The target was a bacterial protein containing a pyrroline-5-carboxylate reductase dimerization domain, and the sequence used may be only one domain of it. Its site consisted of an exposed strand, a hydrophobic surface beside it and a charged rim.

Target sequence: SYDDATLLKDADYVFLGTKPHDFETVAKRIRPYIQDNNRFISIMAGLPIDYIKQQLEVNQPVARIMPNTNAQVGHSVTGISFSNNFGPTAKQEVIDLVNAFGSVIEVDESHLHQVTAITGSGPAFLYHVFEQYVKAGTNLGLEKRQVEESIRNLIIGTSKMIERSDLSMEQ

The starting minibinder, 63 residues long: MEKLFEKENKTLYKTDDGTLYKAVKYGGFEILFIPDDDDDDDDESYILMDLFAERLVELDEQQ

The binder's fourth strand paired with the backbone of target Asp12, Tyr13 and Phe15. Its helix covered target Phe15, Ile43, Pro67 and Phe101, and an acidic loop lay near target Lys19. All structures were modelled, and all binding effects were predicted from them rather than measured. Each design was made from and compared with the template, the best design up to that point.

Under Glu30Asn, the predicted interface became neither stronger nor weaker. This strand residue traded packing against target Asp10 for a hydrogen bond to its backbone, while the strand pairing persisted. The starting design remained the template.

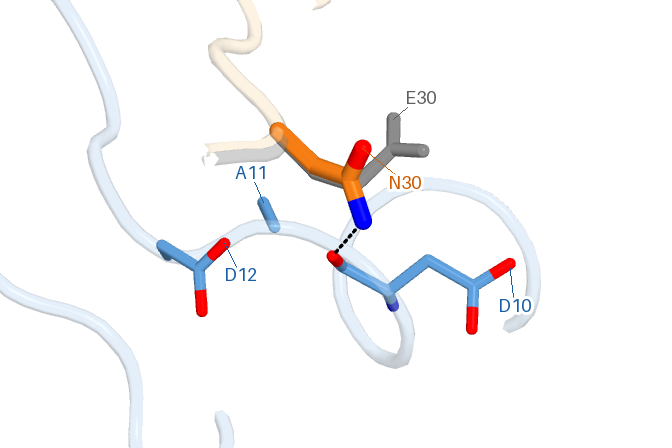
Glu30Asn, with the old side chain gray, the new one orange and target Asp10, Ala11 and Asp12 blue. In every panel, a dashed line is a polar contact in that particular model; the text follows the consensus of the predictions, so the two can differ.

The Glu30Thr and Asp38Ser variant was expected to bind about as well as the template. Threonine touched target Asp10 and Ala11, while serine in the loop gave up a salt bridge to target Lys19, suggesting that this bridge was dispensable.

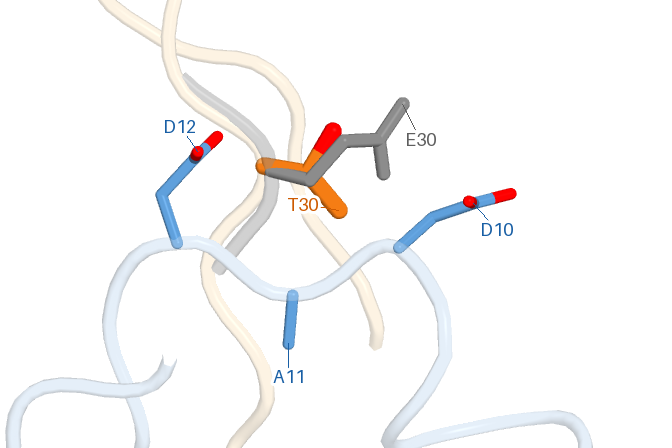
Glu30Thr beside target Asp10, Ala11 and Asp12.

Against the template, Leu48Val was predicted to leave binding essentially unchanged. The shorter helix side chain still reached target Pro67 but no longer Ile43, an apparently tolerable loss.

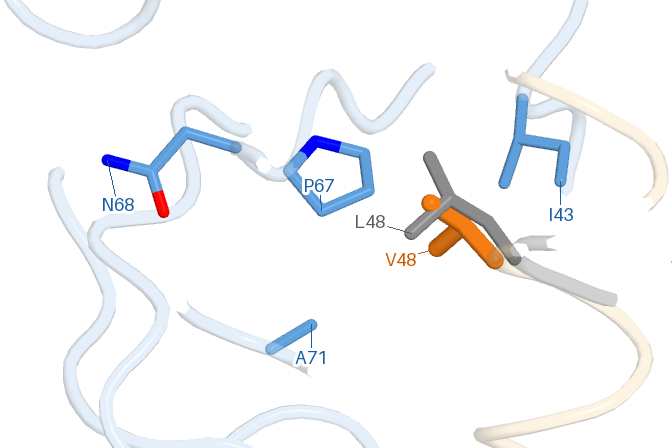
Leu48Val with target Ile43, Pro67, Asn68 and Ala71.

Tyr26Leu with Phe29Met weakened the computed affinity. On the third strand, Leu26 scarcely reached target Leu97, where tyrosine had rested. On the fourth, Met29 kept target Tyr13 and Glu93 but lost Asp12. The rings probably covered this surface better, though neither mutation was tested alone.

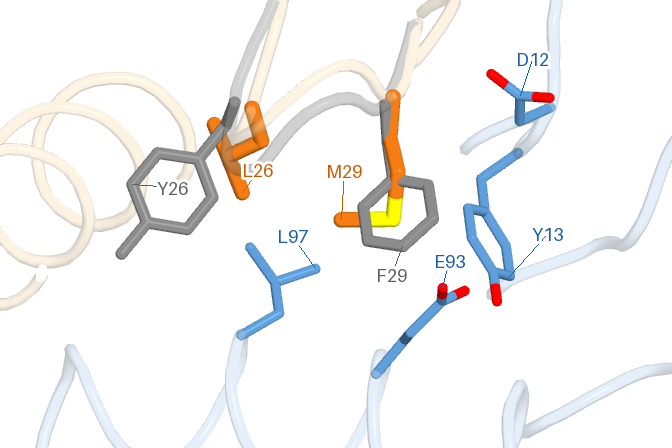
Phe29Met and Tyr26Leu near target Asp12, Tyr13, Glu93 and Leu97.

With Gly28Ile and Phe52Glu, the modelled interface became weaker. Loop position 28 only grazed target Asp12 either way. In the helix, Phe52 had contacted target Phe15, Ile65, Pro67 and Phe101, and glutamate kept only Phe101. A charge in that hydrophobic patch was the likelier cause.

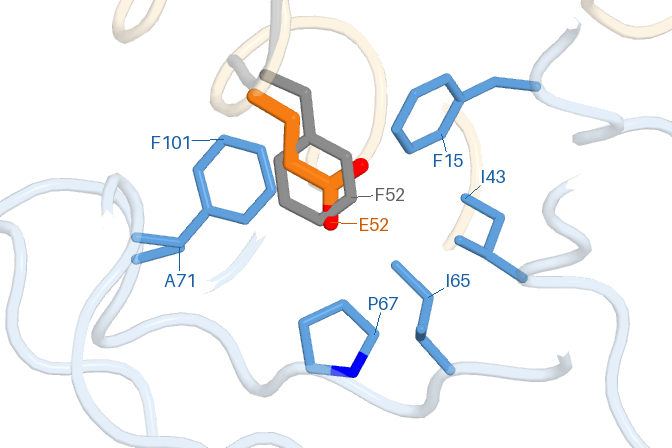
Phe52Glu among target Phe15, Ile65, Pro67 and Phe101.

The Asp37Glu and Leu51Ile variant and the template were predicted to bind about equally. The longer loop acid formed a salt bridge with target Arg29, and Ile51 in the helix touched target Ala71 as well as Gln72. Binder Tyr21 lost its hydrogen bond to target Asp4, perhaps offsetting these gains.

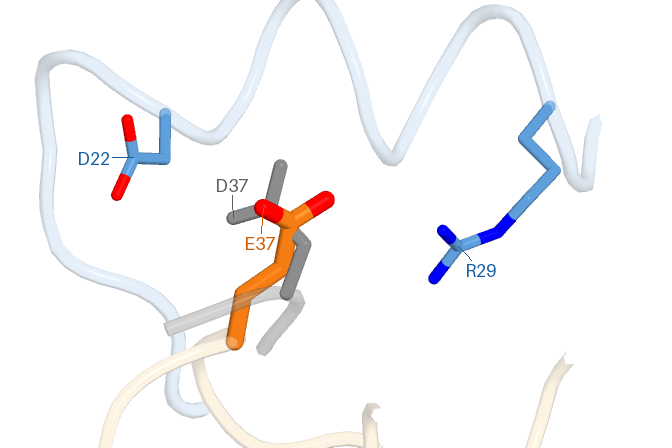
Asp37Glu near target Asp22 and Arg29.

Phe33His was predicted to make a far poorer binder than the template. The strand phenylalanine had lain against target Phe15, a contact that a smaller, polar ring would presumably serve badly. The variant could not be placed reliably, so its contacts were unknown.

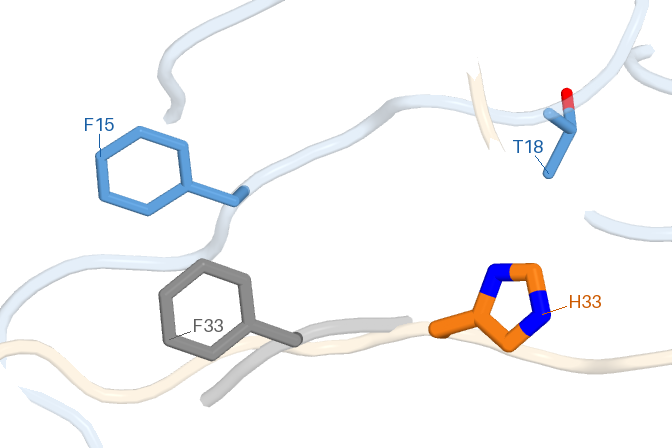
Phe33His, laid onto the template's pose, with target Phe15 and Thr18.

Asp16Lys with Asp36Leu left the computed affinity about as it was. Lys16, in a loop, merely brushed target Asp3. At the strand's end, Leu36 removed a like charge beside target Asp22 but gave up a hydrogen bond to the backbone of target Lys19, changes that may have cancelled.

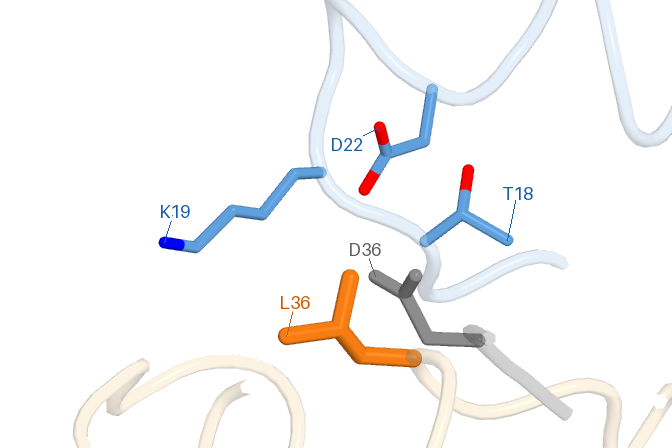
Asp36Leu beside target Thr18, Lys19 and Asp22.

Under Glu30Ala and Arg55Gln, the predicted interface became far weaker, and no dependable placement emerged. Helix residue Arg55 had hydrogen-bonded to the backbone of target Ala100 and leaned on Phe101. Since position 30 had tolerated other mutations, suspicion fell on losing the arginine, although alanine also favors strands poorly.

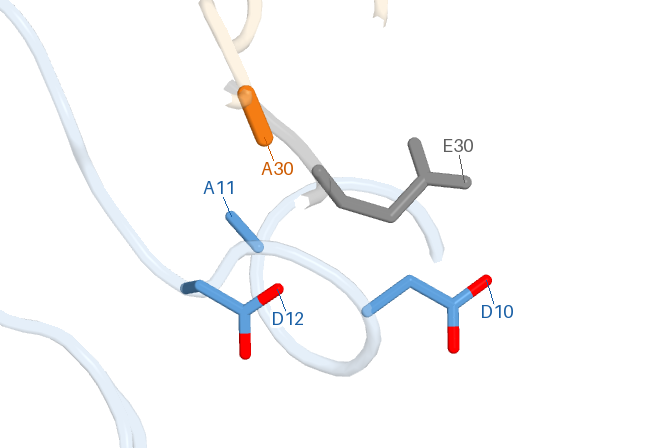
Glu30Ala, overlaid on the template's pose, near target Asp10, Ala11 and Asp12.

The Phe29Tyr and Asp36Glu variant was expected to bind more weakly than the template. Tyr29 added a hydrogen bond to target Glu93, but Glu36 stopped packing against target Thr18 and Asp22, and binder Ile34 lost target Leu16 and Ile30. Loosening at the strand's end may have outweighed the new bond.

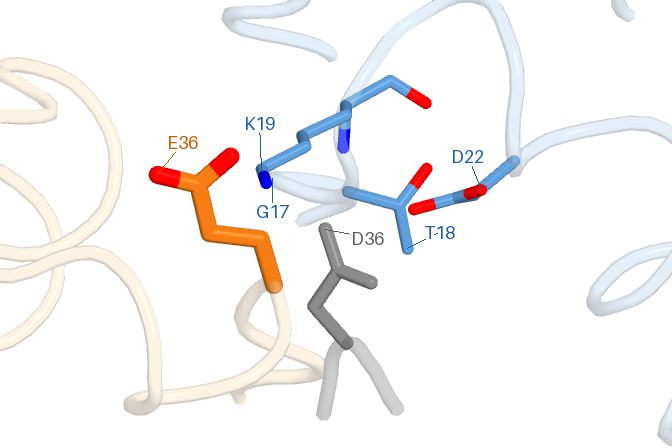
Asp36Glu with target Gly17, Thr18, Lys19 and Asp22.

Against the template, Glu30His was predicted to leave binding much the same. Contact with target Asp10 disappeared while the backbone hydrogen bonds survived, again suggesting that this position worked mainly through its backbone.

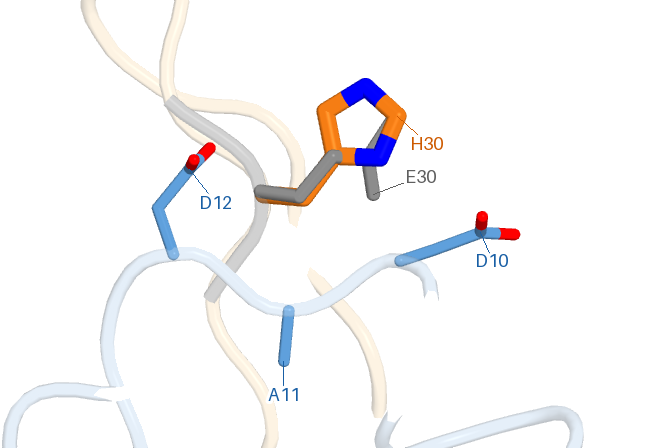
Glu30His beside target Asp10, Ala11 and Asp12.

Ile31Leu with Leu56Ala lowered the modelled affinity. Strand residue 31 kept target Phe15 and Leu97 and added Tyr13, but alanine in the helix lost target Leu97, and binder Phe52 left target Phe15. Thinner packing beneath the helix was a plausible cause.

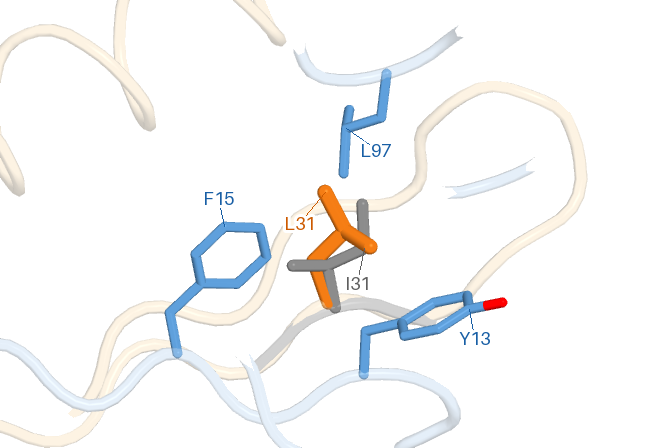
Ile31Leu among target Tyr13, Phe15 and Leu97.

With Thr15Leu and Phe52Leu, the predicted interface became stronger, and this design became the template. Leu52 kept target Pro67 and Phe101 while releasing Phe15 and Ile65, and Leu15, on the second strand, only skimmed target Asp4 and Arg29. Elsewhere, binder Asp17 gained a salt bridge to target Arg29, and binder Tyr26 reached target Ala100. Unlike glutamate, leucine kept position 52 hydrophobic, but the contacts did not clearly explain the gain.

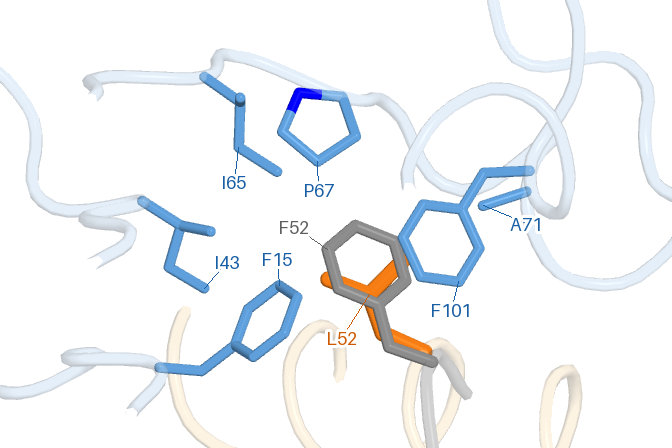
Phe52Leu among target Phe15, Ile65, Pro67 and Phe101.

The Asp36Thr variant was expected to bind tighter than the new template, and was carried forward. Threonine stayed against target Thr18, let go of Lys19 and hydrogen-bonded to Asp22, where aspartate had presented a like charge. Being both neutral and polar probably helped, since the earlier leucine could not form that bond and glutamate kept the charge.

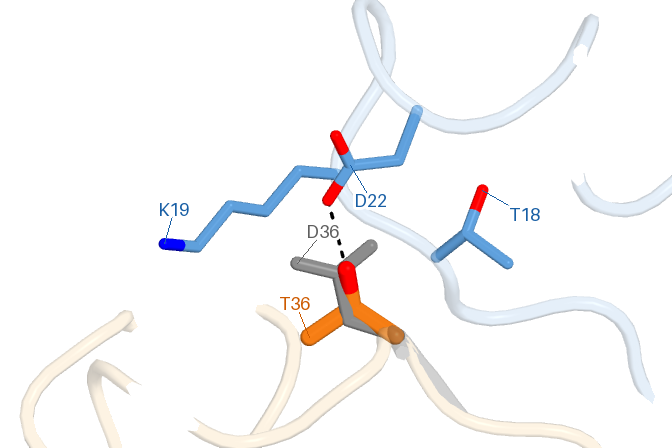
Asp36Thr beside target Thr18, Lys19 and Asp22.

Leu48Lys with Leu56Arg was predicted to make a far poorer binder. Lys48 kept target Pro67 but lost Ile43, and Arg56 found no lasting partner where leucine had met target Leu97 and Phe101. Charges seemed ill suited to this hydrophobic face of the helix, though the two effects could not be separated.

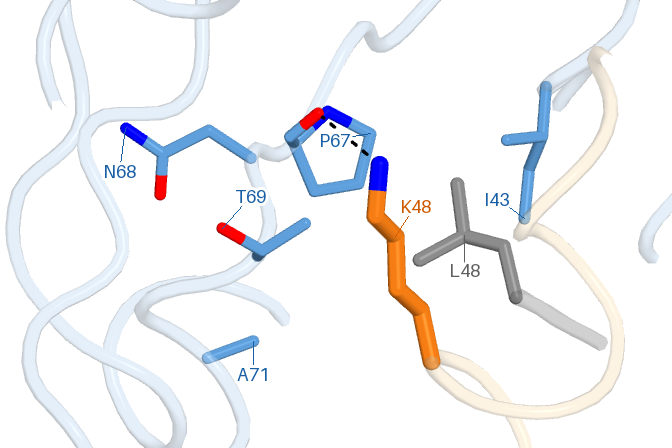
Leu48Lys near target Ile43, Pro67, Asn68 and Thr69.

Leu32Phe weakened the computed affinity. The ring preserved the strand pairing and the packing against target Leu7 and Leu8, and even added Ala11. The contacts offered no explanation, although the larger side chain may have fitted less comfortably.

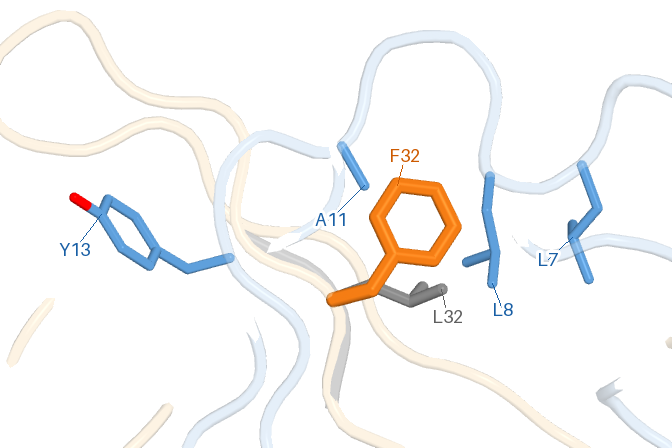
Leu32Phe with target Leu7, Leu8, Ala11 and Tyr13.

Under Met1Lys and Arg55Gln, the modelled interface became far weaker. The binder's first residue moved from target Asp3 and Leu7 to Ser1 and Tyr2. Gln55 kept target Phe101 but lost the hydrogen bond to Ala100, while binder Leu51 and Leu52 lost target Thr69 and Pro67, respectively. Both designs containing Arg55Gln thus fell sharply, suggesting that arginine anchored the helix, though neither isolated it.

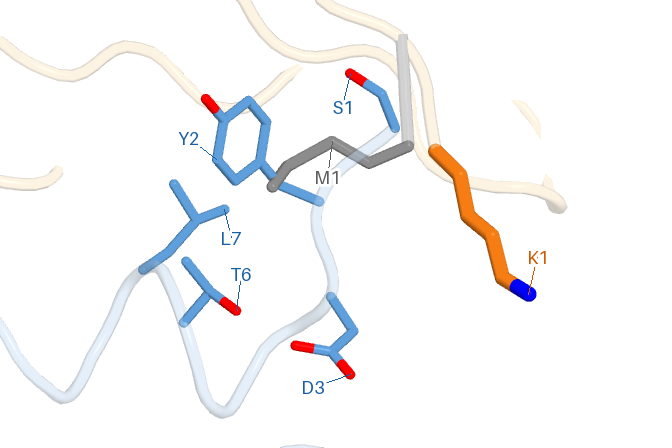
Met1Lys near target Ser1, Tyr2, Asp3 and Leu7.

The Pro35Tyr and Ser45Asn variant was predicted to bind tighter than the template, and replaced it. Both original residues had made only glancing contact. Tyr35 on the strand now rested against target Gly17, while Asn45 in the helix hydrogen-bonded to the backbone of target Thr18 and touched Ile43. Either mutation could have supplied the gain, which came despite binder Asp17 losing its salt bridge to target Arg29.

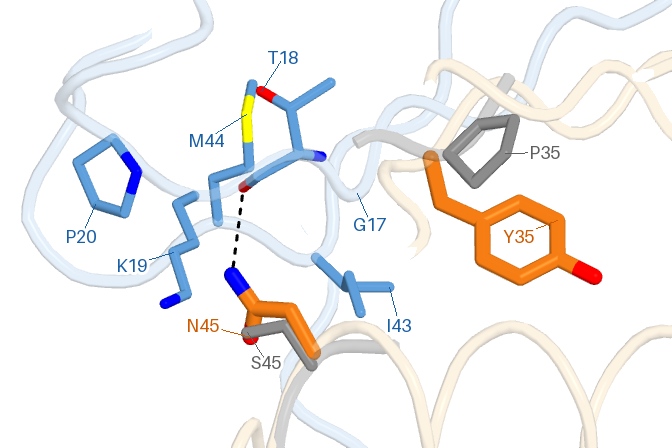
Ser45Asn and Pro35Tyr with target Gly17, Thr18, Lys19 and Ile43.

Against the template, Tyr21Phe with Leu48Tyr was predicted to leave binding about the same, and was not kept. Tyr48 extended to target Thr69 and Ala71 and hydrogen-bonded to the backbone of target Asn68 and Thr69. However, Phe21 on the third strand lost the hydrogen bond to target Asp4, and binder Leu51 and Leu52 lost target Thr69 and Pro67, so contacts seemed merely redistributed.

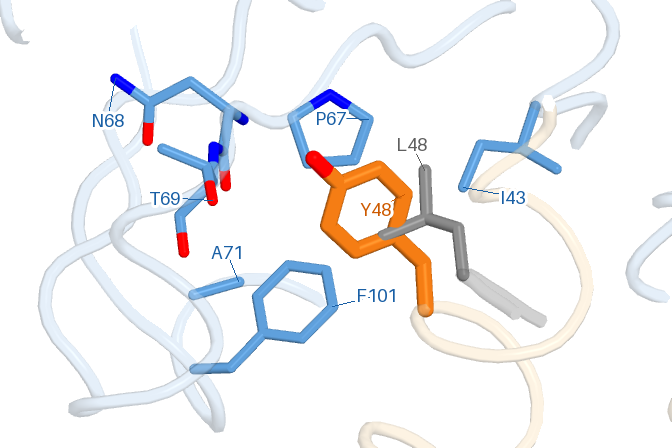
Leu48Tyr among target Ile43, Pro67, Asn68, Thr69 and Ala71.

The best design carried Thr15Leu, Pro35Tyr, Asp36Thr, Ser45Asn and Phe52Leu. It was predicted to bind far better than the start, with a confidently modelled interface.

Its sequence: MEKLFEKENKTLYKLDDGTLYKAVKYGGFEILFIYTDDDDDDDENYILMDLLAERLVELDEQQ

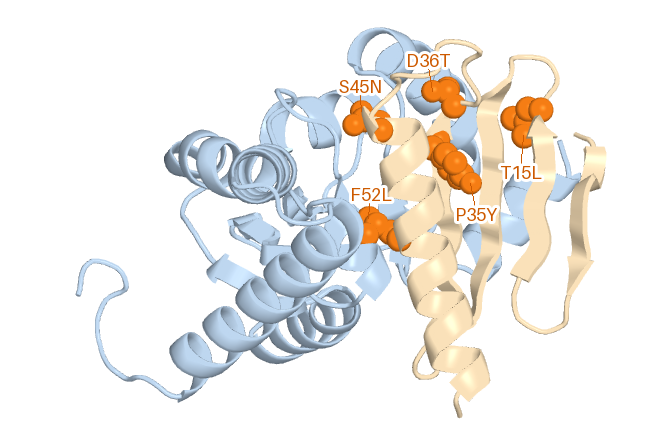
The final complex, with the target pale blue, the binder pale orange and the mutated side chains as orange spheres.

Overall, the predictions favored a binder strand paired along target Asp12 to Gly17, with hydrophobic side chains at binder positions 31 to 34. Phenylalanine was preferred to histidine at 33, and leucine to phenylalanine at 32. Position 30 accepted several polar residues, while the rings at 26 and 29 appeared worth keeping. Near target Thr18 and Asp22, the models preferred a small, neutral, polar residue at binder position 36, although its hydrogen bond to Asp22 did not persist in the final complex. They also favored binder Tyr35 and Asn45 as a pair.

On the binder's helix, the predictions favored uncharged, largely hydrophobic residues at 48, 52 and 56, with Met49 covering target Phe15 and Arg55 reaching the backbone of target Ala100. They disfavored designs that put charges at those hydrophobic positions, shortened Leu56 or replaced Arg55, though each of those changes came with another mutation. Extra salt bridges or hydrogen bonds at the rim did not reliably improve predicted binding.